# Interface review of a minibinder against SarZ

The target was the HTH-type transcriptional regulator SarZ from Clostridiaceae.

Target sequence: MEKHDIGKTLFTIHRYFRLFLNYKLKNYELSSAEFLVLLVMIKKDGLSQESINKGLQFDKGFLAKVAKSLENKGYIIRKINQEDRRAYRLFLTDKAKTFIPEIFKILNEWDDTILEGMTKKEMEILNNALDKMLKRVVIKYKKAKEEL

Starting binder: GVTLEDLKQQLADAKSDLAMIILYYEKDQGLQGPINEADFPPDVRETYRDVKAFAARAEAAIAASSGSSEELEEIVRILDRVNEALGRLIELTR

Structure prediction before any mutation:
């Protein structure tokens, strides 16, 4: 497998993850973008929209619409930031918290699909290789950001 | 349910996917620039044209939509055709 084949494979796997989410989430009346915002908020509640978007890299206007949609659907609320009264922080509601097990069920279904038939040794080799790749991307991104 | 805004994003994603599929195909062919559509193998060319046609239908349907449930379901069906054609294009350009 040549180097460009690896990039093409990663792109293709990610594309099918997006399609999988779109398909699965039809039954929950959520978009994949809404799901991803909720996923970020599970890890840390009370984040600003800017902080949520650091990992998602959505267009700022689109993220604002996604957050508004989640608020209208009762999944999040906004609270004024005591230290910056013009900034809001976003919090999961009880409705969102009761949905968390289903979020993990959906993610586990994806993981089971892409890892089906792999041995423990194959998974160890794969995880190590992917971790090396991720570390190099993070290093390169940090260097690019520092030169701005 | 699914909103018109969500479907606009799904169409944008599909258009980006087409561009990436063609870019990787051009790299696989060793080209330094875009392949002329006429120079695609016949099955690739036909499938590429299908993606464009269904994407154009989805775009038109989105532009004309008032956001009714029936209209949104039709747009979903057209986007399914776009994504099926994209899947075929990936297989043909492997």
């Amino acid at each position: 497998m040549e180097k460009h084949d690896i990039g093409k494979t990663l792109f293709t796997i990610h594309r099918y993850f997006r399609l999988f989410l779109n398909y699965k989430l039809k039954n929950y009346e959520l978009s994949s973008a809404e799901f991803l915002v909720l996923l970020v908020m599970i890890k840390k509640d009370g984040l600003s929209q800017e902080s949520i978007n650091k990992g998602l890299q959505f267009d700022k206007g689109f993220l604002a619409k996604v957050a508004k949609s989640l608020e209208n659907k009762g999944y999040i609320i906004r609270k004024i930031n005591q230290e910056d009264r013009r900034a809001y922080r976003l919090f999961l509601t009880d409705k969102a918290k009761t949905f968390i097990p289903e979020i993990f069920k959906i993610l586990n279904e994806w993981d089971d699909t892409i890892l089906e038939g792999m041995t423990k040794k194959e998974m160890e080799i794969l995880n190590n290789a992917l971790d090396k790749m991720l570390k190099r991307v993070v290093i390169k991104y940090k260097k690019a950001k520092e030169e701005l | 349910g699914v909103t018109l805004e969500d479907l606009k994003q799904q169409l944008a994603d599909a258009k980006s996917d087409l561009a990436m599929i063609i870019l990787y195909y051009e790299k696989d062919q060793g080209l330094q620039g875009p392949i002329n559509e006429a120079d695609f193998p016949p099955d690739v060319r036909e499938t590429y044209r299908d993606v464009k046609a269904f994407a154009a239908r989805a775009e038109a349907a989105i532009a004309a939509s008032s956001g009714s449930s029936e209209e949104l379901e039709e747009i979903v069906r057209i986007l399914d055709r776009v994504n099926e054609a994209l899947g075929r294009l990936i297989e043909l350009t492997r």

Every structure and every effect on binding described here was computed, not measured.

## Helix 1 along the target's Gly7 to Phe11 stretch and Phe62

The first candidate, Tyr24→Phe/Ile35→Pro, was predicted to bind about as well as the starting binder. Removing the hydroxyl cost a hydrogen bond to the backbone of target Gly7, but the ring stayed against target Gly7 and Lys8 and also reached Phe11. Binder position 35, in a loop, made no lasting contact either way. The starting binder remained the parent sequence, the one on which new candidates were built.

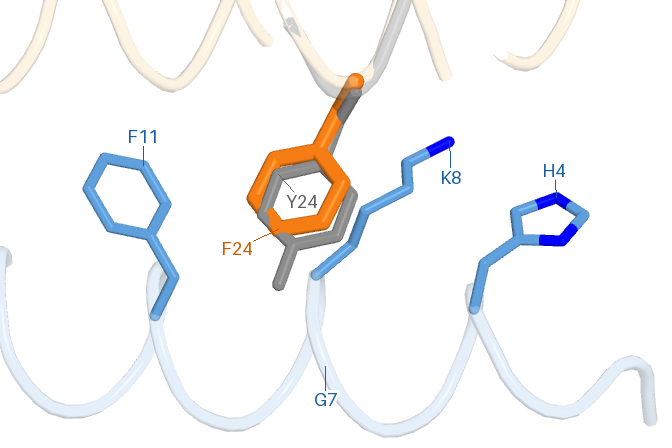
Tyr24→Phe, with the old side chain in gray, the new one in orange, and target His4, Gly7, Lys8 and Phe11 in blue. The close-ups each come from a single predicted structure, whose polar contacts are dashed; some don't hold up in repeat predictions, and the text doesn't count them.

With Tyr24→Arg/Leu86→Phe, the modelled interaction got weaker. Binder Tyr24 had lain against target Lys8, and Leu86, on helix 3, against target Arg15. The candidate could not be placed reliably, so repulsion between the new arginine and target Lys8 was only one possible cause.

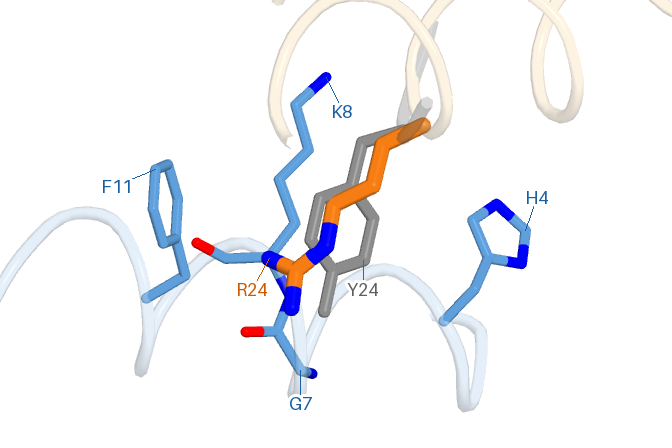
Tyr24→Arg laid onto the parent's pose, near target Gly7, Lys8 and Phe11.

Gln9→Phe/Met20→Gln was predicted to bind better and became the parent sequence. Both helix 1 positions kept their partners, 9 touching target Phe62 and 20 touching target Phe11. A nonpolar ring may have suited target Phe62 better than an amide did, but neither mutation was tried alone.

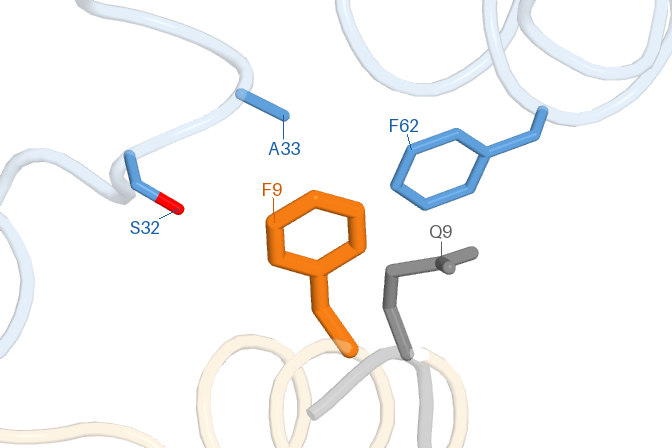
Gln9→Phe beside target Ser32, Ala33 and Phe62.

## Around target Arg15 and Arg18, and along helix 1

Asp13→Arg/Tyr24→Asn made the modelled interaction much weaker. Binder Asp13 had formed a salt bridge with target Arg18, so the charge reversal probably set two positive groups together, while asparagine removed the ring that had covered target Gly7 and Lys8. No dependable pose emerged to support either explanation.

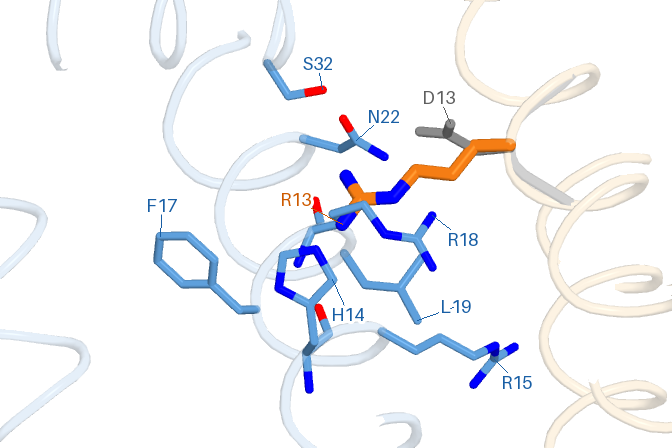
Asp13→Arg superimposed on the parent's pose, near target Arg15, Arg18, Leu19 and Asn22.

Gln10→Glu/Asn83→Asp was predicted to bind far worse. Binder Gln10 had rested on target Asn22, while Asn83, on helix 3, had hydrogen-bonded to target Arg15 and touched Leu19. An acid near an arginine might have seemed attractive, and with the new binding geometry uncertain, the contacts did not explain the loss.

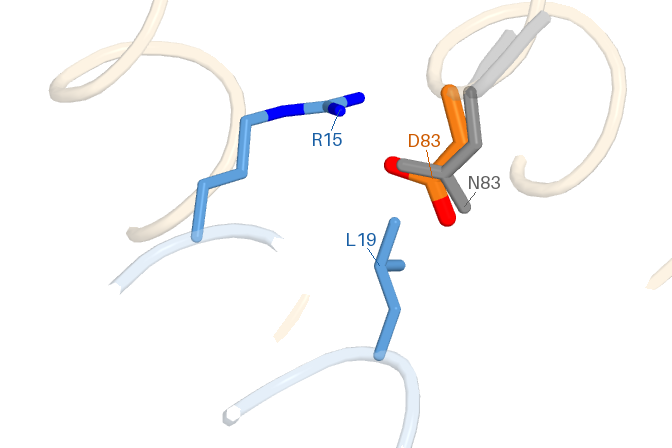
Asn83→Asp with target Arg15 and Leu19.

Predicted binding hardly moved with Phe9→Leu/Asp28→Glu, and the parent sequence stayed. Leucine still met target Phe62, and glutamate preserved the salt bridge to target Lys8. Each mutation kept its position's general chemistry, suggesting that a nonpolar side chain at 9 did not have to be aromatic.

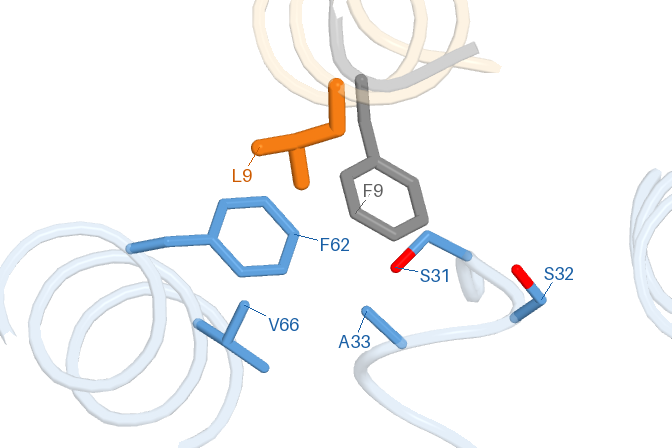
Phe9→Leu among target Ser31, Ala33, Phe62 and Val66.

Asp13→Glu/Leu86→Phe left the modelled interaction about as strong as before and was not kept. The longer acid still paired with target Arg18, and the new ring lay against target Arg15 as leucine had. Other changes may have cancelled out: binder Ile21 and Thr93, for example, gained contacts with target Lys8, while binder Asp28 lost its salt bridge to it.

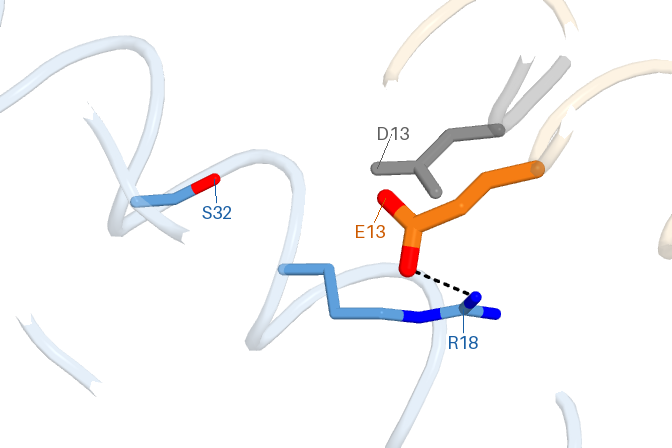
Asp13→Glu next to target Arg18 and Ser32.

The helix 3 candidate Asn83→His/Leu86→Ile was predicted to bind worse. Both new residues kept the old contacts around target Arg15. Elsewhere, binder Thr93 gained hydrogen bonds to target Lys8, but binder Asp28 lost its salt bridge, and binder Asp13 and Ile90 no longer pressed against target Arg18 and Arg15, respectively. The altered shapes may have shifted how the helices sat.

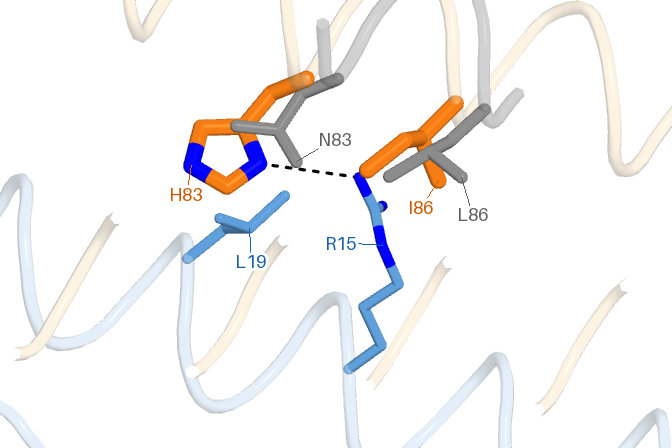
Asn83→His/Leu86→Ile with target Arg15 and Leu19.

## The target's Phe11 to Tyr16 surface

The modelled interaction became far weaker with Gln20→Tyr/Ile21→Asp. Both original side chains had leaned on target Phe11, and the candidate had no trustworthy placement. A carboxylate against that ring would probably lose hydration with little in return, though crowding by the tyrosine was also possible.

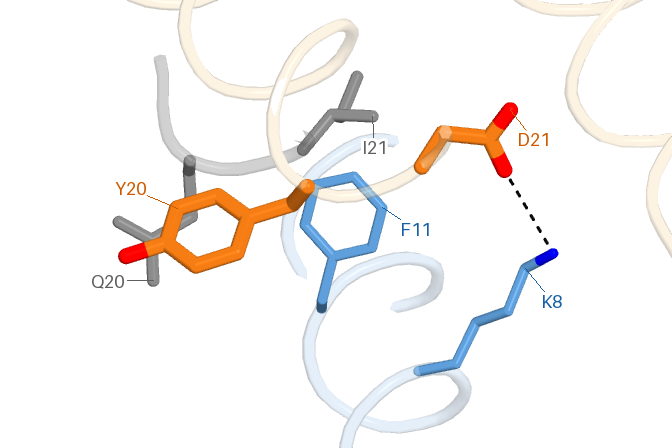
Gln20→Tyr/Ile21→Asp near target Lys8 and Phe11.

Tyr24→Phe/Gly87→Asp strengthened the modelled interaction, and both mutations entered the parent sequence. Binder Gly87, on helix 3, had only grazed target Arg15 and Tyr16, whereas aspartate formed a salt bridge with the former and a hydrogen bond with the latter. Binder Phe24 again traded a hydrogen bond for contact with target Phe11. That trade had made little difference in the first candidate, which hinted at a contribution from the aspartate, although it was never tested alone.

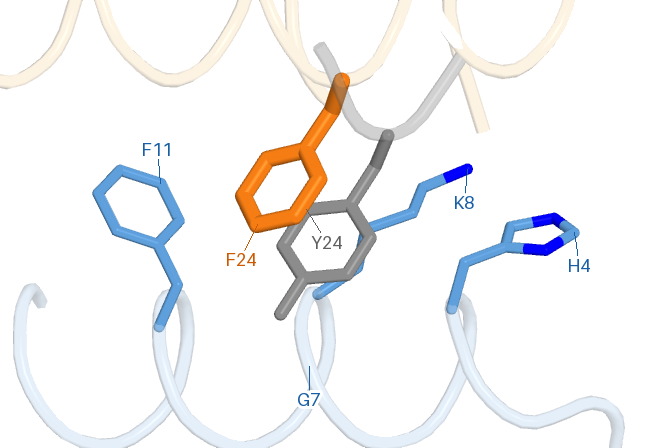
Tyr24→Phe beside target His4, Gly7, Lys8 and Phe11.

Asp17→Pro/Gln20→Ala was predicted to bind much worse. Binder Asp17 had formed salt bridges with both target Arg15 and Arg18 and, like binder Gln20, had touched target Phe11. Proline removed the charge and probably distorted helix 1, while alanine offered less surface for packing. These remained inferences, since the candidate's position on the target was unresolved.

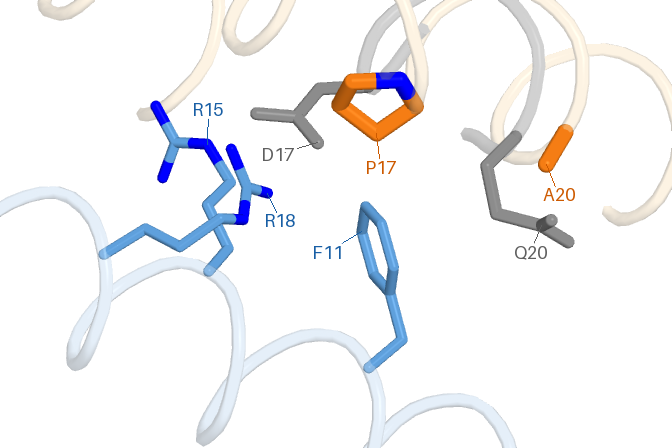
Asp17→Pro/Gln20→Ala overlaid on the parent's pose, with target Phe11, Arg15 and Arg18.

## The patch around target Glu34, Phe58 and Phe62

With Asp6→Ser/Asp13→Phe, the modelled interaction got much stronger, and this candidate became the parent sequence. Binder Asp6 had sat close to the like charge of target Glu34. Serine instead hydrogen-bonded to target Glu34 and Lys73 and touched Ser31.

Binder Phe13 gave up the salt bridge to target Arg18 but still lay against that residue, and it also reached target Ala33, Phe58 and Phe62. Nearby, binder Phe9 gained contact with target Ala33, and binder Ala12 with target Phe62. Relief of repulsion and a larger nonpolar cluster were both plausible causes, and their shares could not be separated.

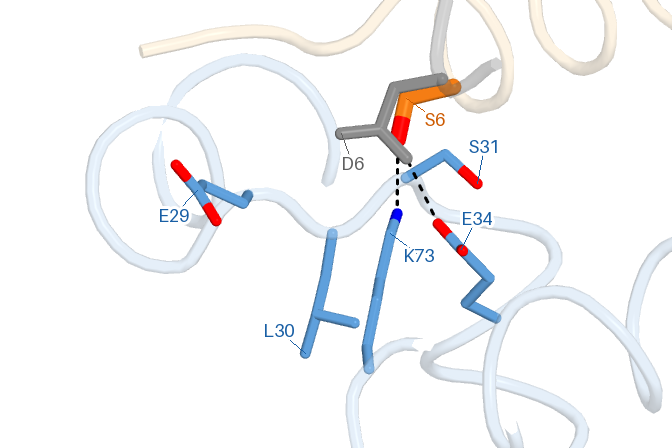
Asp6→Ser among target Glu29, Ser31, Glu34 and Lys73.

## The edges near target His4 and Asn22

Lys27→Arg/Asp39→Asn was predicted to bind much like the parent sequence and was set aside. Binder Lys27 had only brushed target His4. Arginine formed a salt bridge with target Asp5 but also approached target Lys8, so attraction and repulsion may have balanced. Binder loop position 39 had no stable partner before or after.

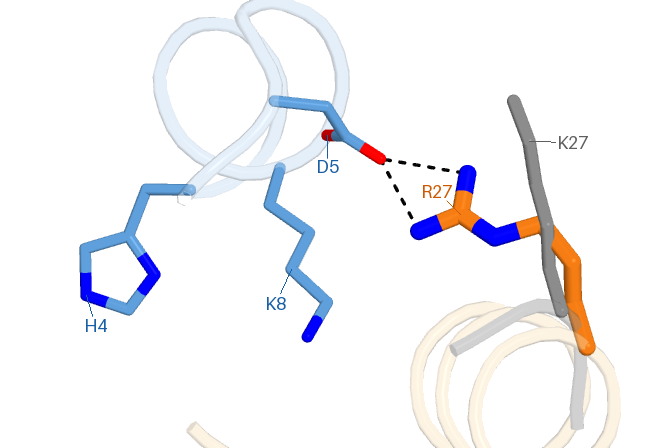
Lys27→Arg with target His4, Asp5 and Lys8.

Gln10→Arg/Arg57→Lys brought no clear change in the modelled interaction and was not carried forward. Arginine rested on target Asn22 as glutamine had, with no salt bridge for its added charge. Binder position 57, on helix 2, did not engage the target in either form.

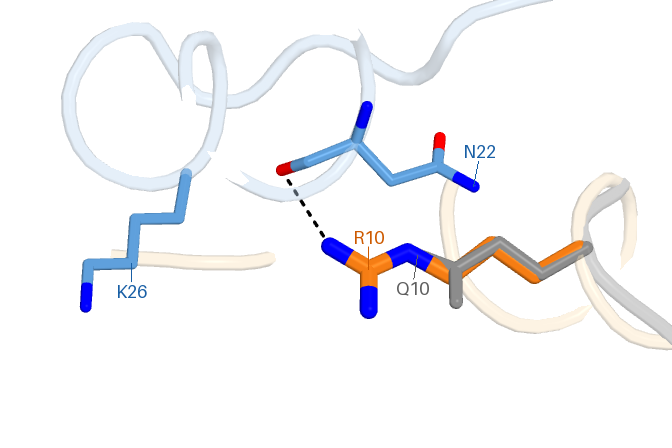
Gln10→Arg near target Asn22 and Lys26.

For Lys15→Val/Lys27→Arg, predicted binding stayed about level, leaving the parent sequence in place. This time binder Arg27 touched target His4 and hydrogen-bonded to its backbone, but it again lay near the positive charge of target Lys8. Neither side chain at binder position 15 made a persistent contact.

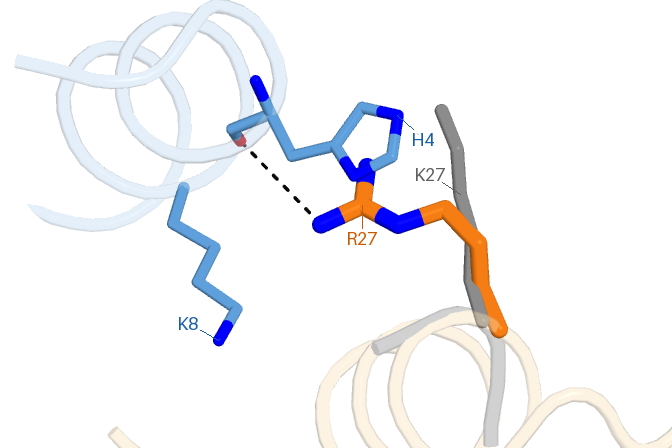
Lys27→Arg beside target His4 and Lys8.

## The interface as a whole

The best design carried Asp6→Ser/Gln9→Phe/Asp13→Phe/Met20→Gln/Tyr24→Phe/Gly87→Asp. It was predicted to bind far better than the starting binder, with a confidently modelled interface.

Final binder: GVTLESLKFQLAFAKSDLAQIILFYEKDQGLQGPINEADFPPDVRETYRDVKAFAARAEAAIAASSGSSEELEEIVRILDRVNEALDRLIELTR

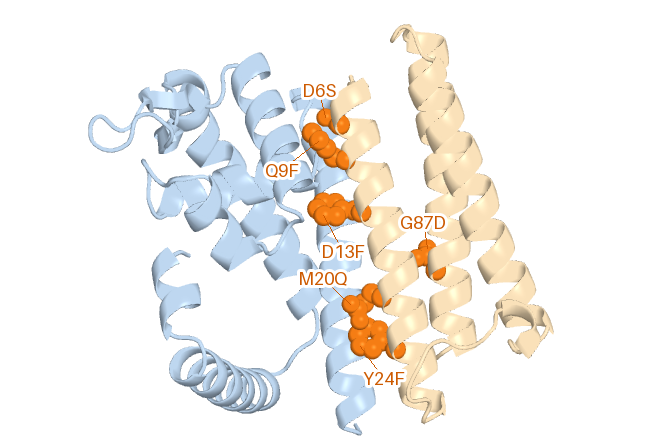
The final complex, with the target in pale blue, the binder in pale orange and side chains that differ from the start as orange spheres.

The predictions favored nonpolar side chains at binder positions 9 and 13, against the target's Ala33 and Phe62 patch, together with a small, neutral hydrogen-bonding residue at 6. Farther along helix 1, binder Gln20, Ile21 and Phe24 covered target Phe11, and tyrosine at 24 appeared to serve about as well. Around target Arg15, the favored chemistry was acids at binder positions 17 and 87, with asparagine at 83.

The predictions argued for avoiding arginine at binder positions 13 and 24, aspartate at 6 and 21, and proline at 17, as well as Gln10→Glu/Asn83→Asp and Asn83→His/Leu86→Ile. Each of these cautions came from paired mutations. Arginines at the edges, at binder positions 10 and 27, brought no evident predicted benefit.